# Fitting a helical minibinder to a Nocardioides excisionase family protein

## The starting design

The target is an excisionase family DNA binding protein from Nocardioides, or possibly one domain of it.

Target sequence: MPPPTDMTPPQAAEVLGCTAPTVRSLIIDGALRAVATKKGNRTFYAIRREDVDAYVEEHGTFDRRRRGGAADPAAGSSLAGEVRSLRRLVEGRLADSSDAVAEIVALREALQLQRAAMAVLLEADADRAAGVKHMRDAMECFDRADAKRQHAIELLDRVVGSLTLPRTTADLTN

The starting binder has 75 residues: DIAKSLEKIMKKIENKSLTKEEIKEYEDKDGEYDKYLSDLLDKNGGNFTKEDLSEIVETLVAIIIINRAILRILA

Co-folded model of the target and the binder:
Amino acid sequence: MPPPTDMTPPQAAEVLGCTAPTVRSLIIDGALRAVATKKGNRTFYAIRREDVDAYVEEHGTFDRRRRGGAADPAAGSSLAGEVRSLRRLVEGRLADSSDAVAEIVALREALQLQRAAMAVLLEADADRAAGVKHMRDAMECFDRADAKRQHAIELLDRVVGSLTLPRTTADLTN
Amino acid sequence: DIAKSLEKIMKKIENKSLTKEEIKEYEDKDGEYDKYLSDLLDKNGGNFTKEDLSEIVETLVAIIIINRAILRILA
């Protein structure tokens, strides 16, 4: 039962670092949960603080996305926006082509090649991990060998020590 | 429909918690979309309705989004 009251779109916009129309668009797109209430001639949106906080945790604020540089500015956009942008790009490319079916087939083939390249990258990462494991195993073998060498030296030192009799030097002739 | 499937996939990928099994699952989904696209392209010998062409474009967009998201994880 959090004490903060519900937010209006302008209030949510301040938290999100955007504008009230953007907040309304997020609500309409289903990216931000809100309750719509009609009072008089207007529709009012009431947005719970926890829903705004959940949106920020999932997507970051609009200010942070703009300032984040290379990290993830486009990933903060709604998926619906990405779909619309890509649809326009594909439709424009097809409209510029004299043979839309041939262009679709060519694009499909390029995507199949890209998928094959991604599979090879995944295999390369697996091989790298296996190589790291092999190096660890080899280092353990070296450590065991070093330990055995040290143990042999200790045994030889005890032999030499046993040849040194207490209080006499006569043992140097043996 | 496609948008909902893509949203689920994108959330998992952005969390950077995908296992090899989950990446394989998305590669399999990509293959399903590719087969669907192939079936659409074979329909009526290329004489597409406006609705058919719209579905072809939507399927291509889904494939592009999935491939982009997987590539971001692998890079």

All structures and binding outcomes here are computed, not measured.

The binder lays its third helix against a largely hydrophobic helical surface. Its Val61, Ile64 and Ile65 gather around target Leu86, while Asn67, Ile70 and Leu71 meet target Met118. Salt bridges add to this packing: Asp30 and Asp34 in the binder's second helix pair with target Arg115 and Arg108, and Glu58 and Arg68 in its third with target Arg87 and Glu82.

Every mutation below is in the binder. Each design is built from and compared with the baseline, the best design so far.

## Leucine in place of Ile64, methionine in place of Arg72

Following these mutations, the target is predicted to be bound less well. In the baseline, Ile64 rests against target Leu86 and Leu111, and Arg72 has no consistent partner. The mutant cannot be placed reliably, so its contacts are unknown and neither mutation can be singled out. Both are dropped.

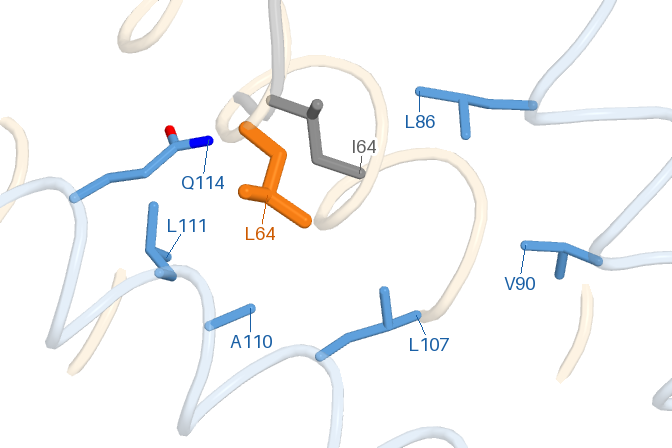
Leucine in place of Ile64 near target Leu86, Leu107 and Leu111, with the old side chain gray, the new one orange and target residues blue. Each close-up shows one of several predicted models, with close polar atoms joined by dashes; the description keeps to bonds found in a majority of the models.

## Glutamine in place of Leu53, tryptophan in place of Arg68, valine in place of Leu71

In a word, the prediction is neutral. The binder shifts, and in its third helix Trp68 trades a salt bridge with target Glu82 for packing against target Leu86. Val71 still meets target Met118, and Gln53 lies against target Ala100. Gains and losses may cancel, and the baseline stands.

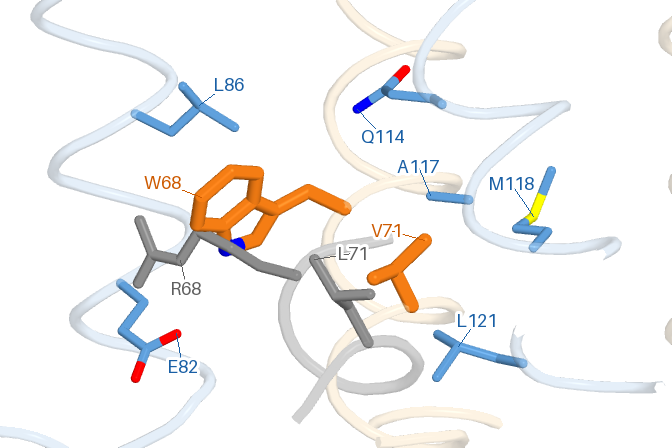
Valine in place of Leu71 and tryptophan in place of Arg68, with target Glu82, Leu86 and Met118.

## Leucine in place of Ile63, tyrosine in place of Arg72

This pair appears to impair predicted binding. Ile63 ordinarily contacts target Leu111, but the mutant has no dependable placement. Altered packing or the lost charge at position 72 could be responsible. Neither mutation is kept.

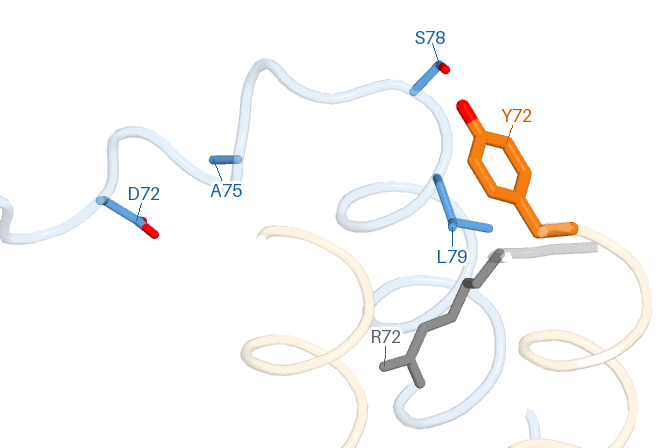
Tyrosine in place of binder Arg72, with target Asp72, Ser78 and Leu79.

## Alanine in place of Leu6, serine in place of Asp34, phenylalanine in place of Leu60

In silico, these mutations should lower affinity, and they are discarded. Serine cannot reproduce the salt bridge to target Arg108, and phenylalanine may crowd target Leu107, where Leu60 sits. Leu6, in the first helix, only grazes the target. With no trustworthy model of the complex, these explanations remain guesses.

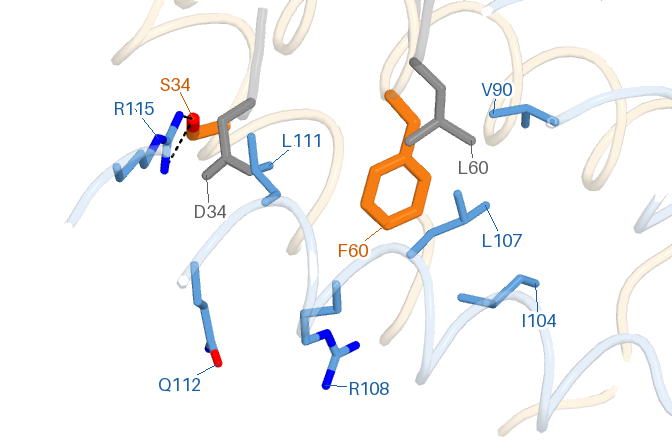
Phenylalanine in place of Leu60 and serine in place of Asp34, with target Leu107, Arg108 and Leu111.

## Valine in place of Ile64, asparagine in place of Arg72

With these mutations, the complex is expected to form less readily, and its arrangement is uncertain. Valine offers target Leu86 and Leu111 one carbon fewer, but Arg72 also loses its charge again, so the cause is unresolved. The baseline stays.

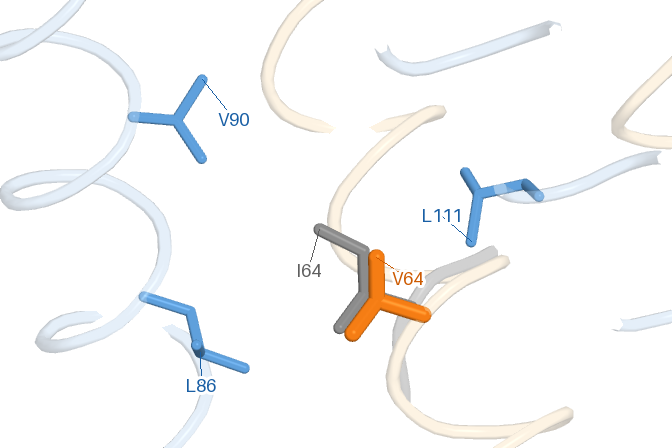
Valine in place of Ile64, with target Leu86, Val90 and Leu111.

## Valine in place of Ile23, serine in place of Asp34, tyrosine in place of Arg72

The target is predicted to be bound less well after these mutations, which are rejected. Ile23, in the second helix, only brushes target Leu122. No reliable complex emerges, though losing the acid opposite target Arg108 is again a plausible cost.

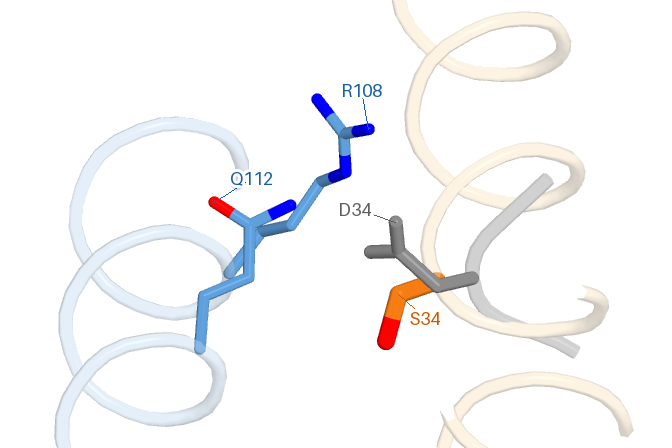
Serine in place of Asp34, overlaid on the earlier design's pose, with target Arg108 and Gln112.

## Asparagine in place of Glu7, tyrosine in place of Leu74

The computed verdict is worse. Glu7 scarcely reaches target Leu79, whereas Leu74, ending the third helix, lies against target Leu122. A larger, partly polar ring may suit that spot poorly, but the mutant's position is too uncertain to tell. Both are dropped.

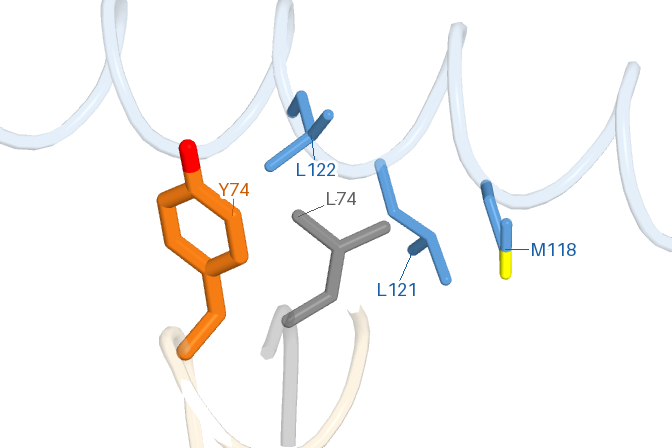
Tyrosine in place of Leu74, with target Met118, Leu121 and Leu122.

## Histidine in place of Lys11, valine in place of Ile65

These mutations appear to leave predicted binding unchanged. Position 11 makes no lasting contact either way. Ile65 spans target Leu79, Val83 and Leu86, while the shorter valine just grazes Leu86, suggesting that some of this packing is dispensable. The baseline is retained.

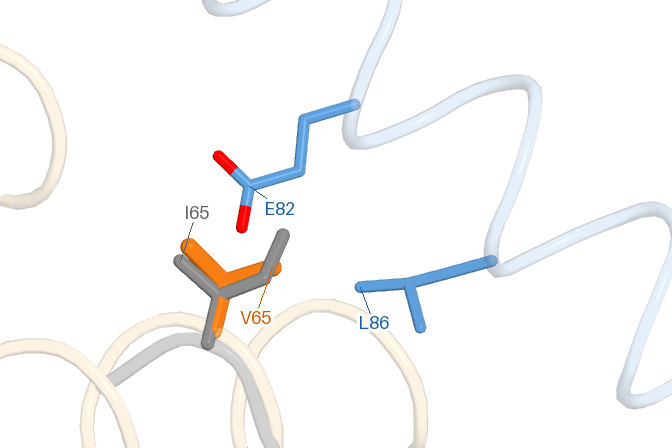
Valine in place of Ile65, with the old binder overlaid on the new pose beside target Glu82 and Leu86.

## Valine in place of Ala3, asparagine in place of Met10, aspartate in place of Leu71

In silico, this combination should weaken binding, and it is set aside. Ala3 and Met10, in the first helix, contribute little contact, while Leu71 covers target Met118. Valine was tolerated at position 71, so burying a charge there may be the problem. No reliable complex is available to confirm this.

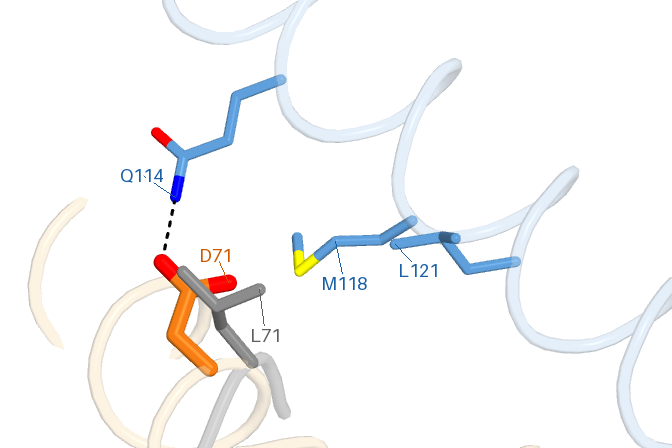
Aspartate in place of Leu71, with target Gln114, Met118 and Leu121.

## Asparagine in place of Asp34, leucine in place of Phe48

Upon these mutations, the complex is predicted to form less readily, with no settled arrangement. Asparagine keeps aspartate's shape but lacks the charge that pairs with target Arg108. Leucine also shrinks the loop residue that meets target Val101. Either could matter, and neither is kept.

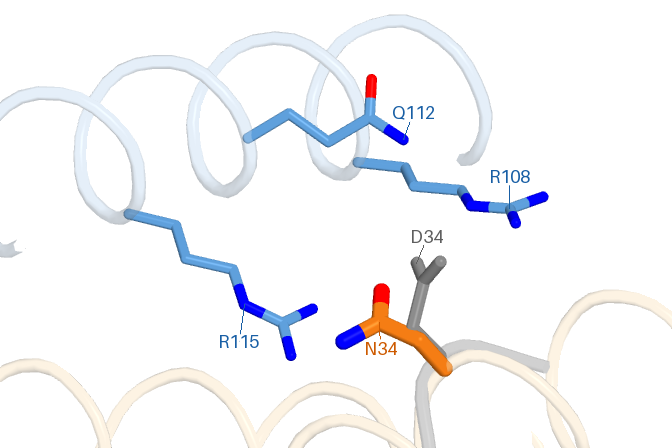
Asparagine in place of Asp34, with target Arg108, Gln112 and Arg115.

## Glutamate in place of Lys8, isoleucine in place of Val57

Following these mutations, the target is expected to be bound about as well as before. Position 8 has no regular partner. In the third helix, Ile57 keeps valine's contacts with target Arg87, Val90 and Glu91 and adds Leu94. The extra reach brings no evident benefit, so the baseline stands.

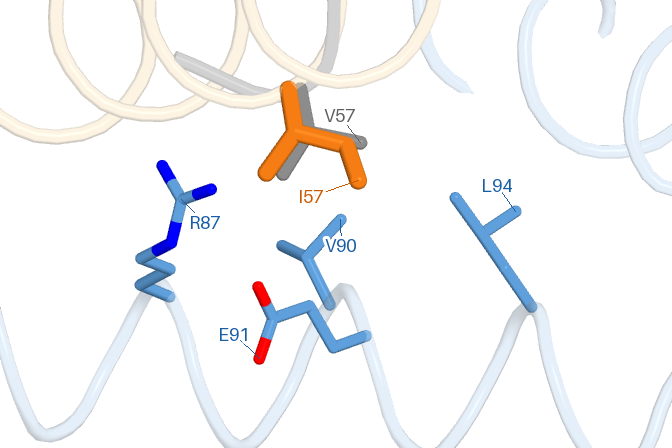
Isoleucine in place of Val57, with the old binder overlaid on the new pose beside target Arg87, Val90, Glu91 and Leu94.

## Threonine in place of Asp30, glutamine in place of Ala75

The computed verdict is far better. Thr30 hydrogen bonds to target Arg115 where aspartate made a salt bridge, and the terminal Gln75 lightly touches target Leu121. The binder also shifts: its Ile13 reaches target Leu79 and its Lys20 meets target Leu122 and Asp125, while Leu41, Phe48 and Val57 each lose a contact.

Binder Glu27 now supplies a salt bridge to target Arg115. The gain may owe more to this new seating than to either side chain's own contacts. Both mutations enter the baseline.

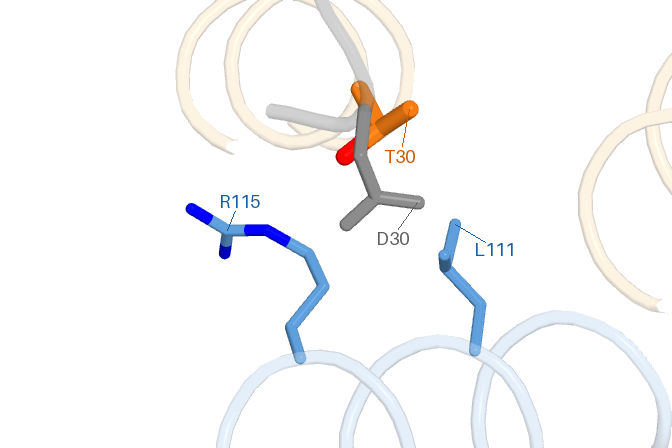
Threonine in place of Asp30, with the old binder overlaid on the new pose beside target Leu111 and Arg115.

## Glycine in place of Lys16, tyrosine in place of Lys24, leucine in place of Ile64

These mutations appear not to affect predicted binding, and none is kept. Loop position 16 stays unengaged, and Tyr24 meets target Leu122 as lysine does. Leu64 retains contact with target Leu107 and Gln114 and adds Ala110 and Leu111. Its earlier poor showing may therefore reflect the different seating or the accompanying loss of Arg72.

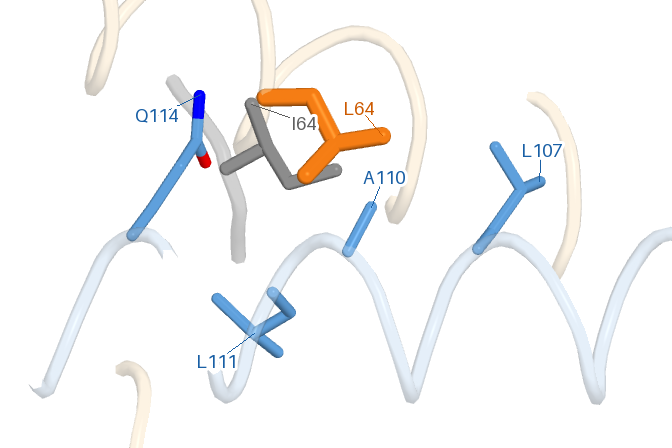
Leucine in place of Ile64, with target Leu107, Ala110, Leu111 and Gln114.

## Tyrosine in place of Met10, aspartate in place of Glu27, lysine in place of Arg72

In silico, these mutations should not alter affinity. Tyr10 takes over methionine's contact with target Leu79. Asp27 packs less against target Arg115 but preserves the salt bridge and backbone hydrogen bond. Lys72 remains unpaired and positively charged. The baseline is unchanged.

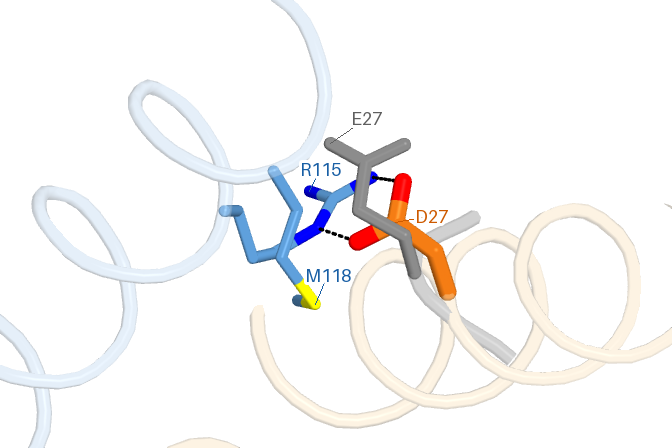
Aspartate in place of Glu27, with target Arg115 and Met118.

## Leucine in place of Val57, lysine in place of Arg72

With this pair, the complex is expected to form as readily as before. Leu57 adds target Ala100 and Glu103 to valine's partners, Val90, Leu94 and Ile104, but binder Leu60 and Val61 each lose a contact, perhaps offsetting the gain. Lys72 again has no partner. Neither mutation is adopted.

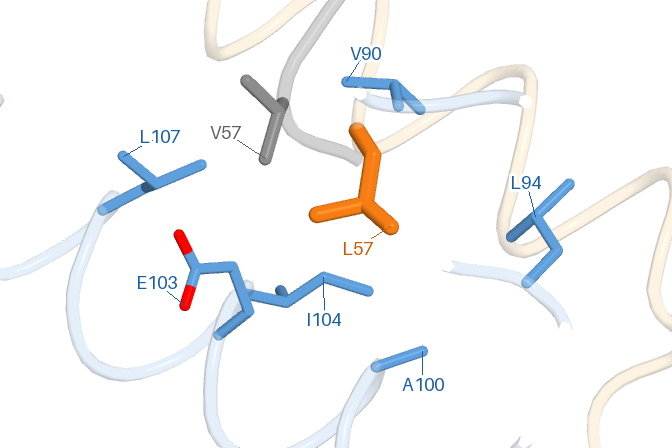
Leucine in place of Val57, with target Val90, Leu94, Ala100, Glu103 and Ile104.

## Isoleucine in place of Leu53, leucine in place of Ile64

After these mutations, the target is predicted to be bound about equally well. Ile53 keeps target Ala100 but loses Ser97, and Leu64 again adds target Ala110 and Leu111. The two isomers seem interchangeable here, and the baseline stays.

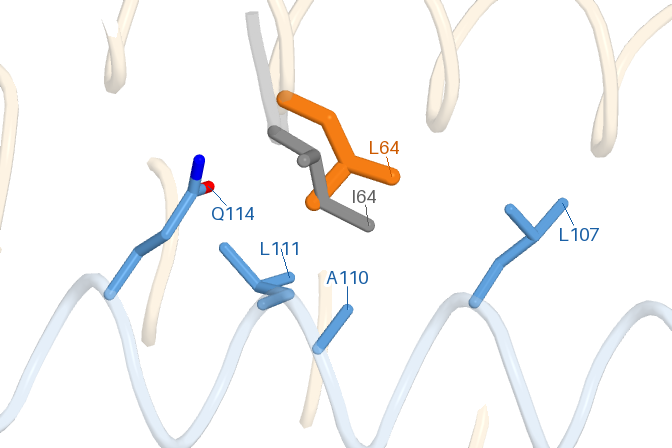
Leucine in place of Ile64, beside target Leu107, Ala110, Leu111 and Gln114.

## Phenylalanine in place of Leu53, serine in place of Ile64, glutamate in place of Arg68

The prediction, in a word, is neutral. Ser64 makes only glancing contact, and Glu68 loses the salt bridge to target Glu82. The binder shifts, bringing its Phe53 and Leu41 onto target Ile104 and its Phe48 onto target Val101. This packing may compensate, but the mutations are not carried forward.

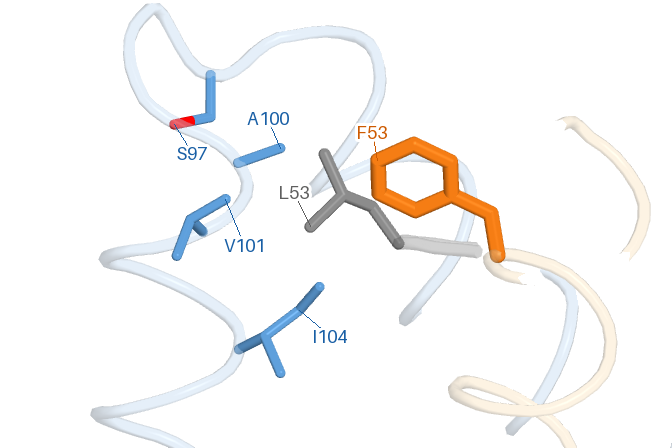
Phenylalanine in place of Leu53, with target Ser97, Ala100, Val101 and Ile104.

## Threonine in place of Ser17, aspartate in place of Glu27, aspartate in place of Glu58

These mutations appear to improve predicted binding greatly, and all are kept. Loop position 17 remains unengaged, and Asp27 holds target Arg115 as it did in an earlier, neutral design. In the baseline, Glu58 lies close to the like charge of target Glu91. The shorter Asp58 avoids it and forms a salt bridge with target Arg87.

Binder Leu41 gains target Val101, and Phe48 and Leu53 gain target Ile104, although Thr30 loses its hydrogen bond. Better charge pairing at position 58 is a plausible explanation, but no design tests it alone.

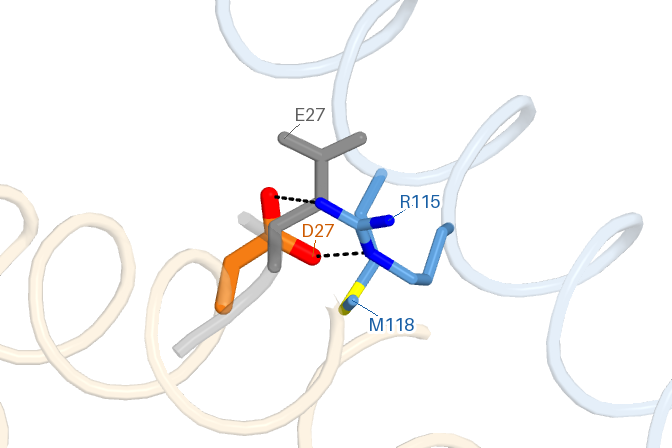
Aspartate in place of Glu27, beside target Arg115 and Met118.

## The final design

The best design carries Thr17, Asp27, Thr30, Asp58 and Gln75. Its interface is modelled with confidence, and it is predicted to bind far better than the starting design.

Final sequence: DIAKSLEKIMKKIENKTLTKEEIKEYDDKTGEYDKYLSDLLDKNGGNFTKEDLSEIVDTLVAIIIINRAILRILQ

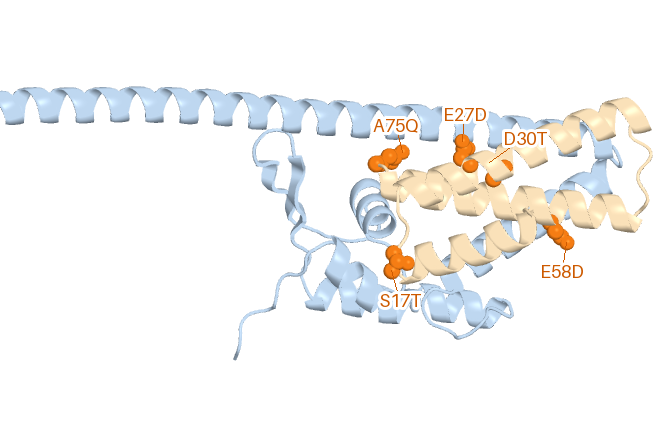
The final complex, with the target pale blue, the binder pale orange and side chains that differ from the start as orange spheres.

## What the target wants

The predictions favor a hydrophobic stripe along the binder's third helix. Val57, Leu60, Val61, Ile64 and Ile65 cover target Val83, Leu86, Val90 and Leu107, while Ile70, Leu71 and Leu74 surround target Met118. Binder Phe48, Leu53 and Ile56 meet target Ile104. Positions 53, 57 and 64 tolerate several side chains, and extra bulk there shows no clear benefit.

Around this stripe, the predictions favor complementary charges: aspartates at binder positions 27, 34 and 58 for target Arg115, Arg108 and Arg87, and Lys20 for target Asp125. Binder Arg68 and Arg72 both pair with target Glu82 in the final model, though Arg68 appears replaceable.

The models argue against neutralizing Asp34 or position 72, placing an acid at 71, putting aromatic rings at 60 or 74, or letting an acid crowd target Glu91. These cautions are inferences, since every mutation was tested alongside others.